Redesigning a nanobody against Clostridium NrdH-redoxin

The target is NrdH-redoxin, a small redox protein from Clostridium. The site runs along its L36 to N44 helix and K47 to P52 loop, with C10 to W12 and V62 to D65 nearby. All structures and outcomes here are computed, not measured in experiments.

Target sequence: MVKVYSTPTCPWCVKAKSYLKSQNIEFEDLNVQEDLKAREEMLNLSKQSGVPVINVDGNIVVGFDKPAIDNLLLNK

Starting nanobody: QVQLVETGGGLVQAGGSLRLSCAASGNTFSKYNMGWFRQAPGKQRELVAAIFTDGGTWYADSVKGRFTISRDNTKGSVYLQMNSLKPEDTAVYYCAANSDGSYFGDGYYWGRGTQVTVSS

A model of the two together, with the target as the first chain:
């Protein structure tokens, strides 16, 4: 399961979500401005407050780090 | 653009208290989510406490119940009340602002840091 912690206006969040869609990867889109539980989850998992944060089956990627995302998703 | 200056660090015995202050310059202070990070020697900088523009707070598990973050938007200040201090809380503490009020991954504004030393 892939979760993306984001805000609607974050440019790197938009790029990350667009990339995942282009690779046919389903993900749960969590808006940390409005969803306080998702906000707390992101902070607990990443220990920092920047977006995007991408959780790939418990593996945390901070920012749109395409090489890290590819390694986690395309080598499964 | 915001500039951040931390004060209130120092040497304290275990079990003691300190209050850190962070003065922010700029007329848009209320738009920033604010945080306190700390960095101990040989360790990565870690988020200790955050306070958001909506008033929500977050604390790392290691400080829950002991530390309290607060902000005064009128004065442009952020505070960290640190109680029941332990030697493992020894670190340089940094005030940080996340730009434009969104959760960007591309930058924080950082203060210069203030040393907190907790002796056993």
């Amino acid at each position: 399961m892939v979760k993306v912690y984001s805000t609607p206006t974050c440019p790197w969040c938009v790029k990350a979500k667009s990339y995942l869609k282009s690779q046919n990867i389903e993900f749960e889109d969590l808006n940390v401005q409005e969803d306080l539980k998702a906000r707390e989850e992101m902070l607990n998992l990443s220990k920092q407050s920047g977006v995007p944060v991408i959780n790939v089956d418990g593996n945390i990627v901070v920012g749109f780090d395409k090489p890290a995302i590819d390694n986690l998703l395309l080598n499964k | 653009q915001v500039q951040l200056v931390e004060t209130g660090g120092g040497l304290v015995q275990a079990g003691g208290s300190l209050r850190l202050s962070c003065a922010a310059s700029g007329n848009t202070f209320s738009k920033y989510n604010m945080g306190w990070f700390r960095q101990a020697p040989g360790k990565q900088r870690e988020l200790v406490a955050a306070i958001f523009t909506d008033g929500g707070t977050w604390y790392a598990d290691s400080v829950k119940g002991r530390f309290t973050i607060s902000r005064d938007n009128t004065k442009g200040s952020v505070y960290l009340q640190m109680n029941s201090l332990k030697p493992e809380d020894t670190a340089v503490y940094y005030c940080a602002a996340n730009s434009d009020g969104s959760y960007f991954g591309d930058g924080y504004y950082w203060g210069r840091g203030t040393q907190v030393t907790v002796s056993s």

Numbering is sequential along each chain, not by an antibody scheme. The starting nanobody meets the target through framework residue L47 and its CDR2 and CDR3 loops. Each design edits the current lead, initially this nanobody, and is compared with it.

Problem: F52 in the binder's CDR2 packs against target R39 and L43. Following F52D, how does predicted binding compare?

Solution: It is far worse, with no reliable pose. A short, charged aspartate probably cannot replace a ring against these greasy surfaces, even beside a positive arginine.

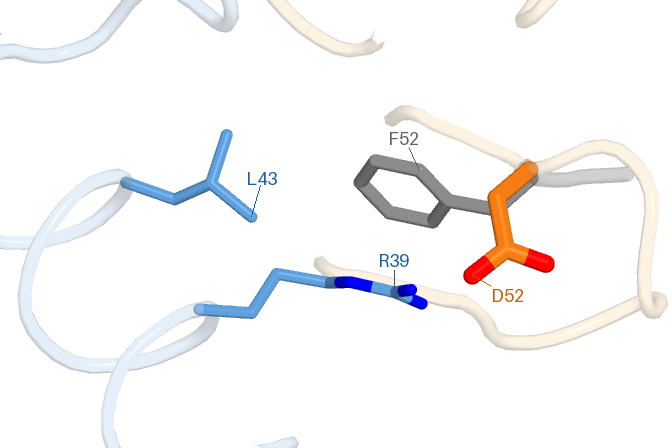
F52D overlaid near target R39 and L43, with the old side chain gray, the new one orange and target residues blue. The close-ups each come from a single predicted structure, whose polar contacts are dashed; the text follows the consensus of the predictions, so the two can differ.

Problem: In CDR3, Y103 rests on target G50 and V51, while F104 has no stable contact. Is Y103D+F104R a predicted upgrade?

Solution: No, it's a downgrade, and the pose is uncertain. Trading two rings for charges may cost nonpolar packing, though neither edit is isolated.

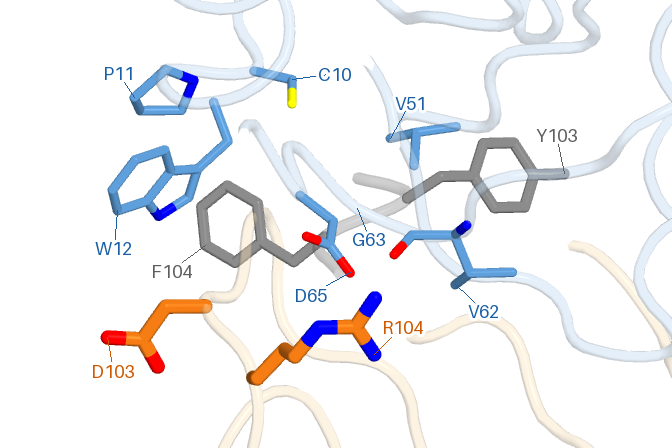
Y103D+F104R overlaid near target W12, V51 and G63.

Problem: D54 in CDR2 forms a salt bridge with target R39, and Y108 in CDR3 hydrogen-bonds to target S49. Is D54A+Y108T likely to make the binder stickier?

Solution: No, it is predicted to be far less sticky, with no dependable pose. Alanine has no charge and threonine lacks tyrosine's reach, so either loss could matter.

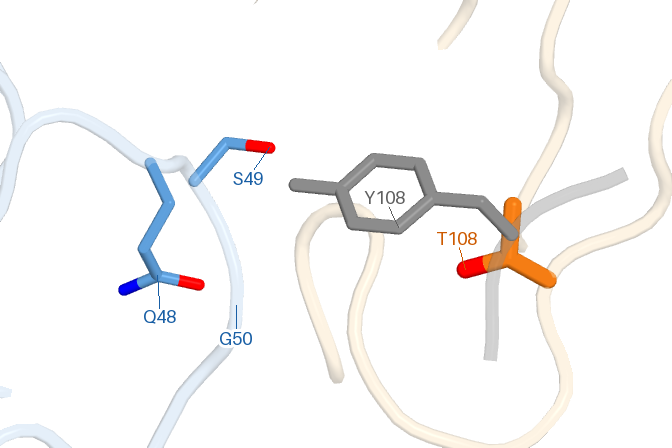
Y108T near target Q48, S49 and G50.

Problem: F52 covers target R39 and L43, and Y103 covers target G50 and V51. Which way does F52E+Y103M shift predicted affinity?

Solution: Sharply downward, and the binder cannot be placed reliably. This echoes the other acid at position 52, though methionine may contribute.

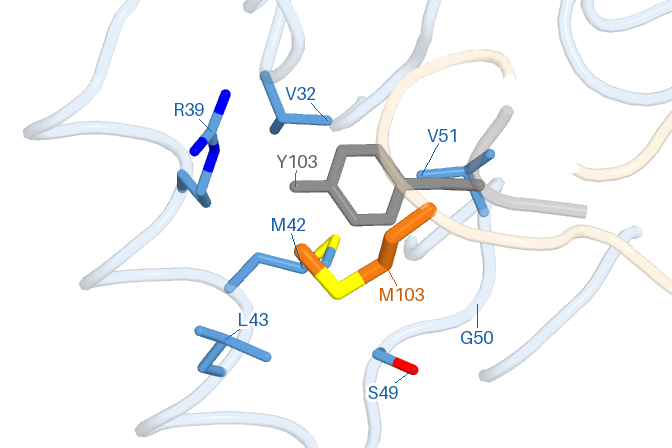
Y103M near target S49, G50 and V51.

Problem: W58 in CDR2 packs on target L43 and hydrogen-bonds to N44, while F104 lacks a regular partner. Would the binder bind better or worse after W58Y+F104T?

Solution: Far worse, the model predicts, and no trustworthy pose emerges. Tyrosine may miss tryptophan's contacts, but this pair cannot separate the causes.

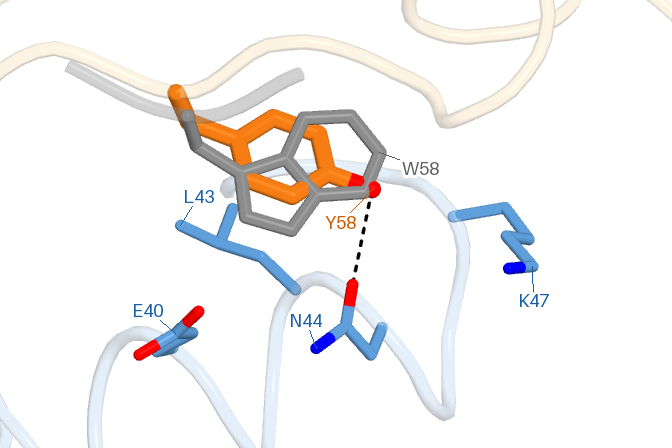
W58Y near target L43 and N44.

Problem: Neither G56 in CDR2 nor F104 consistently touches the target. What happens to predicted binding with G56W+F104Y?

Solution: It improves, and this design becomes the current lead. W56 lies across target L36, R39, E40 and L43, while Y104 only grazes G63. A broad ring covering the helix is a plausible explanation, although the edits are not tested separately. In this pose, Y103 packs on target W12.

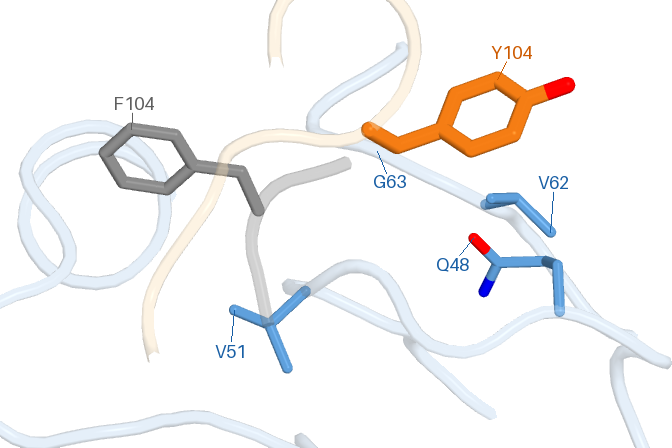
F104Y overlaid near target V62 and G63.

Problem: S102 in CDR3 makes a backbone-to-backbone hydrogen bond with target V51. Following S102N, how does the binder compare with the current lead?

Solution: It is predicted to bind comparably, so serine stays. N102 just brushes target C10 and V51, and the contacts don't explain why losing the backbone bond costs so little.

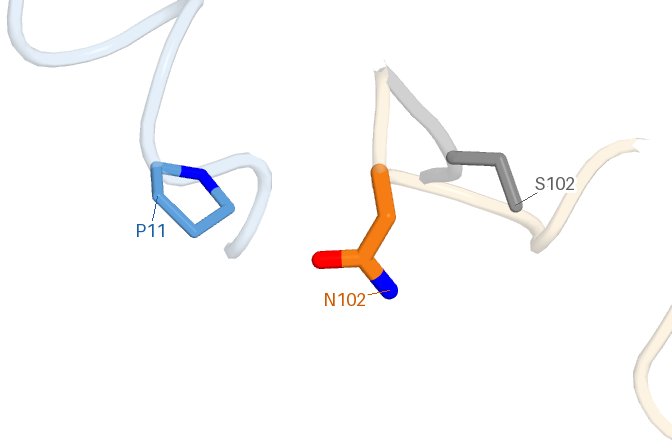
S102N near target P11.

Problem: D100 in CDR3 has no lasting target contact, and Y103 leans on target W12. Is D100A+Y103S an upgrade?

Solution: No, it's a predicted downgrade. A100 finds no partner, S103 still meets target W12, and Y104 now packs on target G63. Serine presumably covers less of W12, though D100A could also alter the loop.

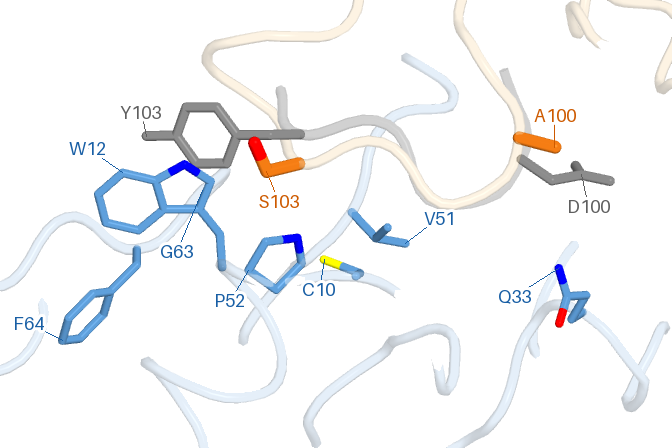
D100A+Y103S near target W12, V51 and F64.

Problem: N98 in CDR3 lightly touches target S49 and G50, and Y103 sits against target W12. Is N98L+Y103Q likely to make the binder stickier?

Solution: No, far less sticky by prediction, with an unresolved pose. Losing a polar group beside target S49, a ring beside W12, or both could be responsible.

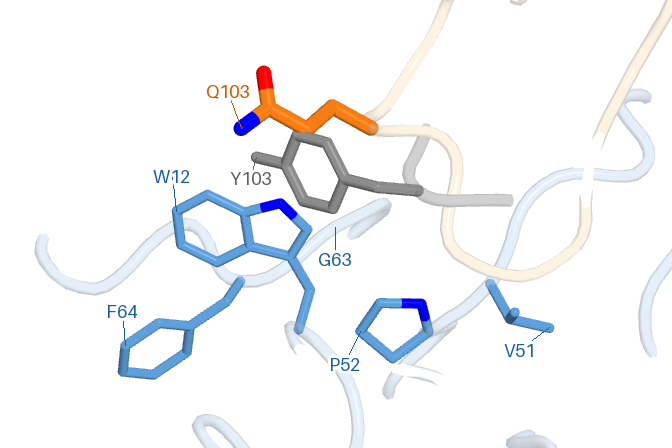
Y103Q near target W12 and F64.

Problem: F52 now packs on target R39, L43 and S49, and Y103 on target W12. In which direction does F52K+Y103N move predicted affinity?

Solution: Steeply downward, with no convincing pose. Both rings go at once, but positive charge appears no more welcome than negative at position 52, consistent with a need for nonpolar packing.

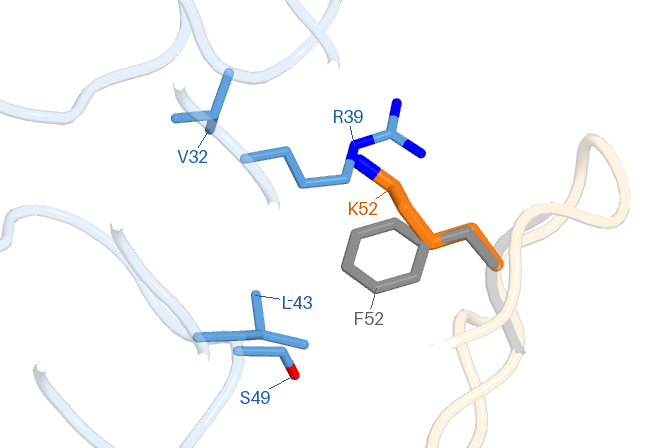
F52K overlaid near target R39, L43 and S49.

Problem: S102 holds target V51 through its backbone. Would the binder bind better or worse after S102I?

Solution: Far better, by prediction, and this becomes the current lead. I102 packs on target G50, V51 and G63, keeps the backbone bond to V51 and adds another to F64. The branched hydrocarbon probably fills a nonpolar patch while positioning the backbone for both bonds.

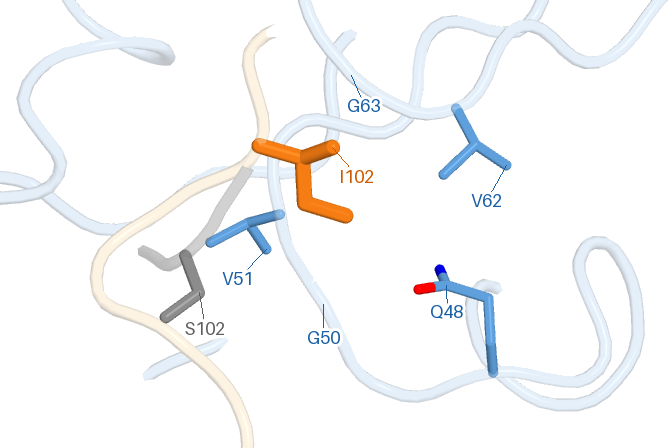
S102I overlaid near target G50, V51 and G63.

Problem: G101 in CDR3 skims target C10, W12 and V51. What happens to binding when the binder carries G101V?

Solution: Predicted binding deteriorates badly. V101 packs on target W12 and D100 gains a backbone bond to target V51, but I102 loses its bond to target F64. Glycine's small size and flexibility may be what lets this loop seat.

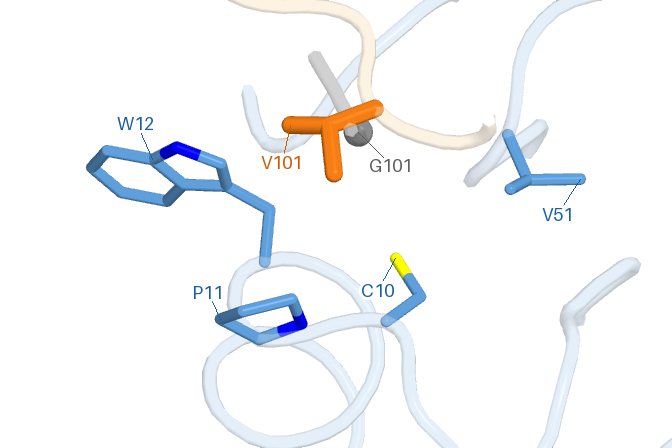
G101V near target C10, W12 and V51.

Problem: W56 spans target L36, R39, E40 and L43, and W58 engages target L43 and N44. Following W56H+W58M, how does predicted binding compare?

Solution: It is far worse, and the pose is unreliable. Both replacements are smaller and probably cover less of the helix, though their shares are unknown.

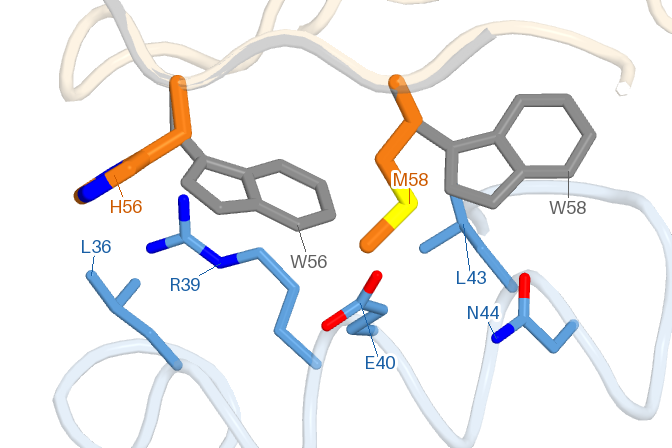
W56H+W58M overlaid near target L36, L43 and N44.

Problem: I102 packs on target G50, V51 and G63, with backbone bonds to V51 and F64. Is I102F an upgrade?

Solution: No, it's a predicted downgrade. F102 keeps target G50 and V51 and reaches V62, but loses the G63 packing and the F64 bond. The ring seems too bulky to sit as isoleucine does.

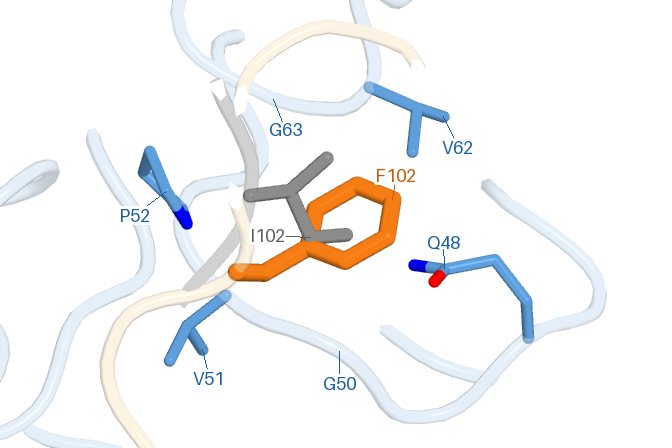
I102F near target G50, V51 and V62.

Problem: W58 lies on target L43 and hydrogen-bonds to N44. Is W58Y alone likely to make the binder stickier?

Solution: No, it is predicted to be far less sticky, with no credible pose. Being aromatic is evidently not enough, and tryptophan's wider ring and NH placement likely matter.

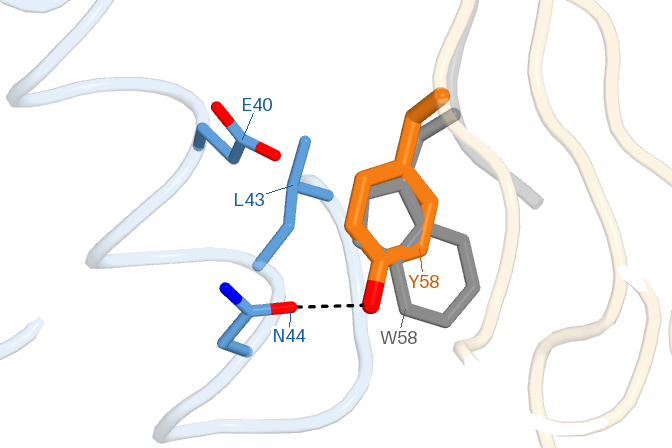
W58Y near target E40, L43 and N44.

Problem: I102 contacts target G50, V51, G63 and F64. Which way does I102D shift predicted affinity?

Solution: Far downward. D102 keeps no stable target contact, probably because burying a charge against this nonpolar patch is costly.

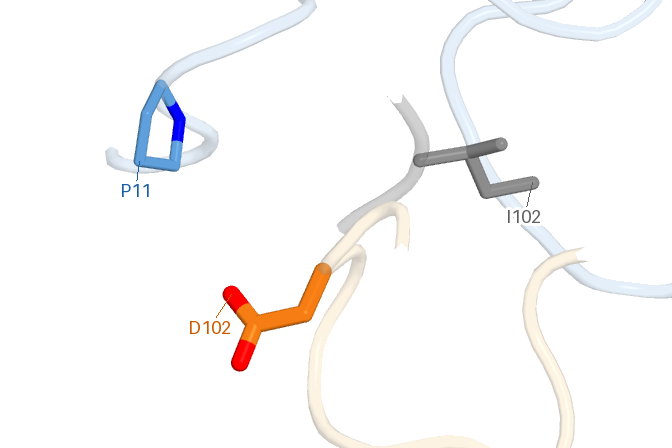
I102D overlaid near target P11.

Problem: I102 rests on the patch around target V51, and D106 in CDR3 grazes target Q48. Would the binder bind better or worse after I102N+D106E?

Solution: Worse, according to the prediction. N102 packs only on target C10, and E106 has no regular partner. Losing isoleucine's packing is the likely cause, since asparagine earlier only matched serine, but D106E may contribute.

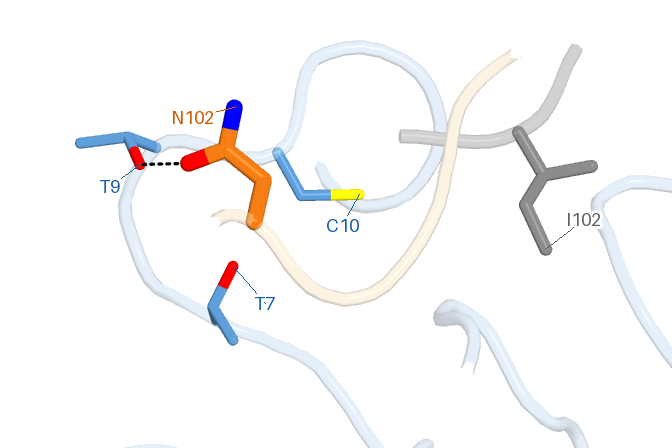
I102N overlaid near target T7, T9 and C10.

The best design is G56W+S102I+F104Y. It is predicted to bind far better than the starting nanobody, with a confidently modelled interface.

Final nanobody: QVQLVETGGGLVQAGGSLRLSCAASGNTFSKYNMGWFRQAPGKQRELVAAIFTDGWTWYADSVKGRFTISRDNTKGSVYLQMNSLKPEDTAVYYCAANSDGIYYGDGYYWGRGTQVTVSS

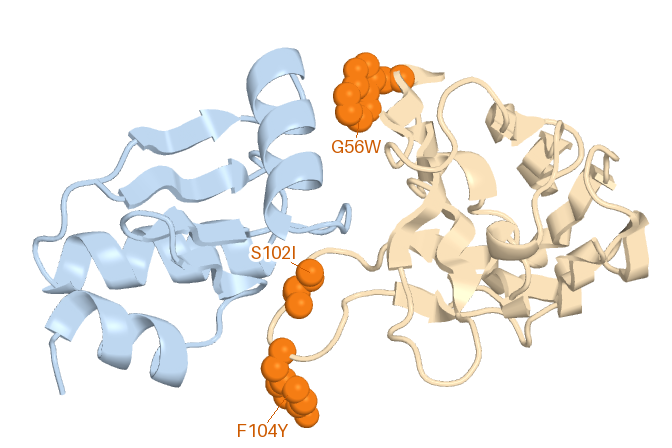
The final complex, with the target pale blue, the binder pale orange and the side chains that differ from the start as orange spheres.

Against the target's helix, the predictions favor large aromatics in CDR2: F52 on R39 and L43, W56 across L36 to L43, and W58 on L43 and N44. In CDR3, they favor glycine at 101 and a medium, branched hydrophobe at 102, where isoleucine packs around target V51 and pairs its backbone with V51 and F64.

The modelled interface also keeps binder D54 paired with target R39, N98 and Y108 hydrogen-bonded to target S49, and Y103 against target W12 and F64. These positions are only edited in pairs, so their individual importance is less certain. Framework L47, on target K47 and Q48, is untested.

The predictions argue against charge at binder positions 52 and 102, replacing W58 even with tyrosine, crowding position 101, and putting a bulky ring at 102.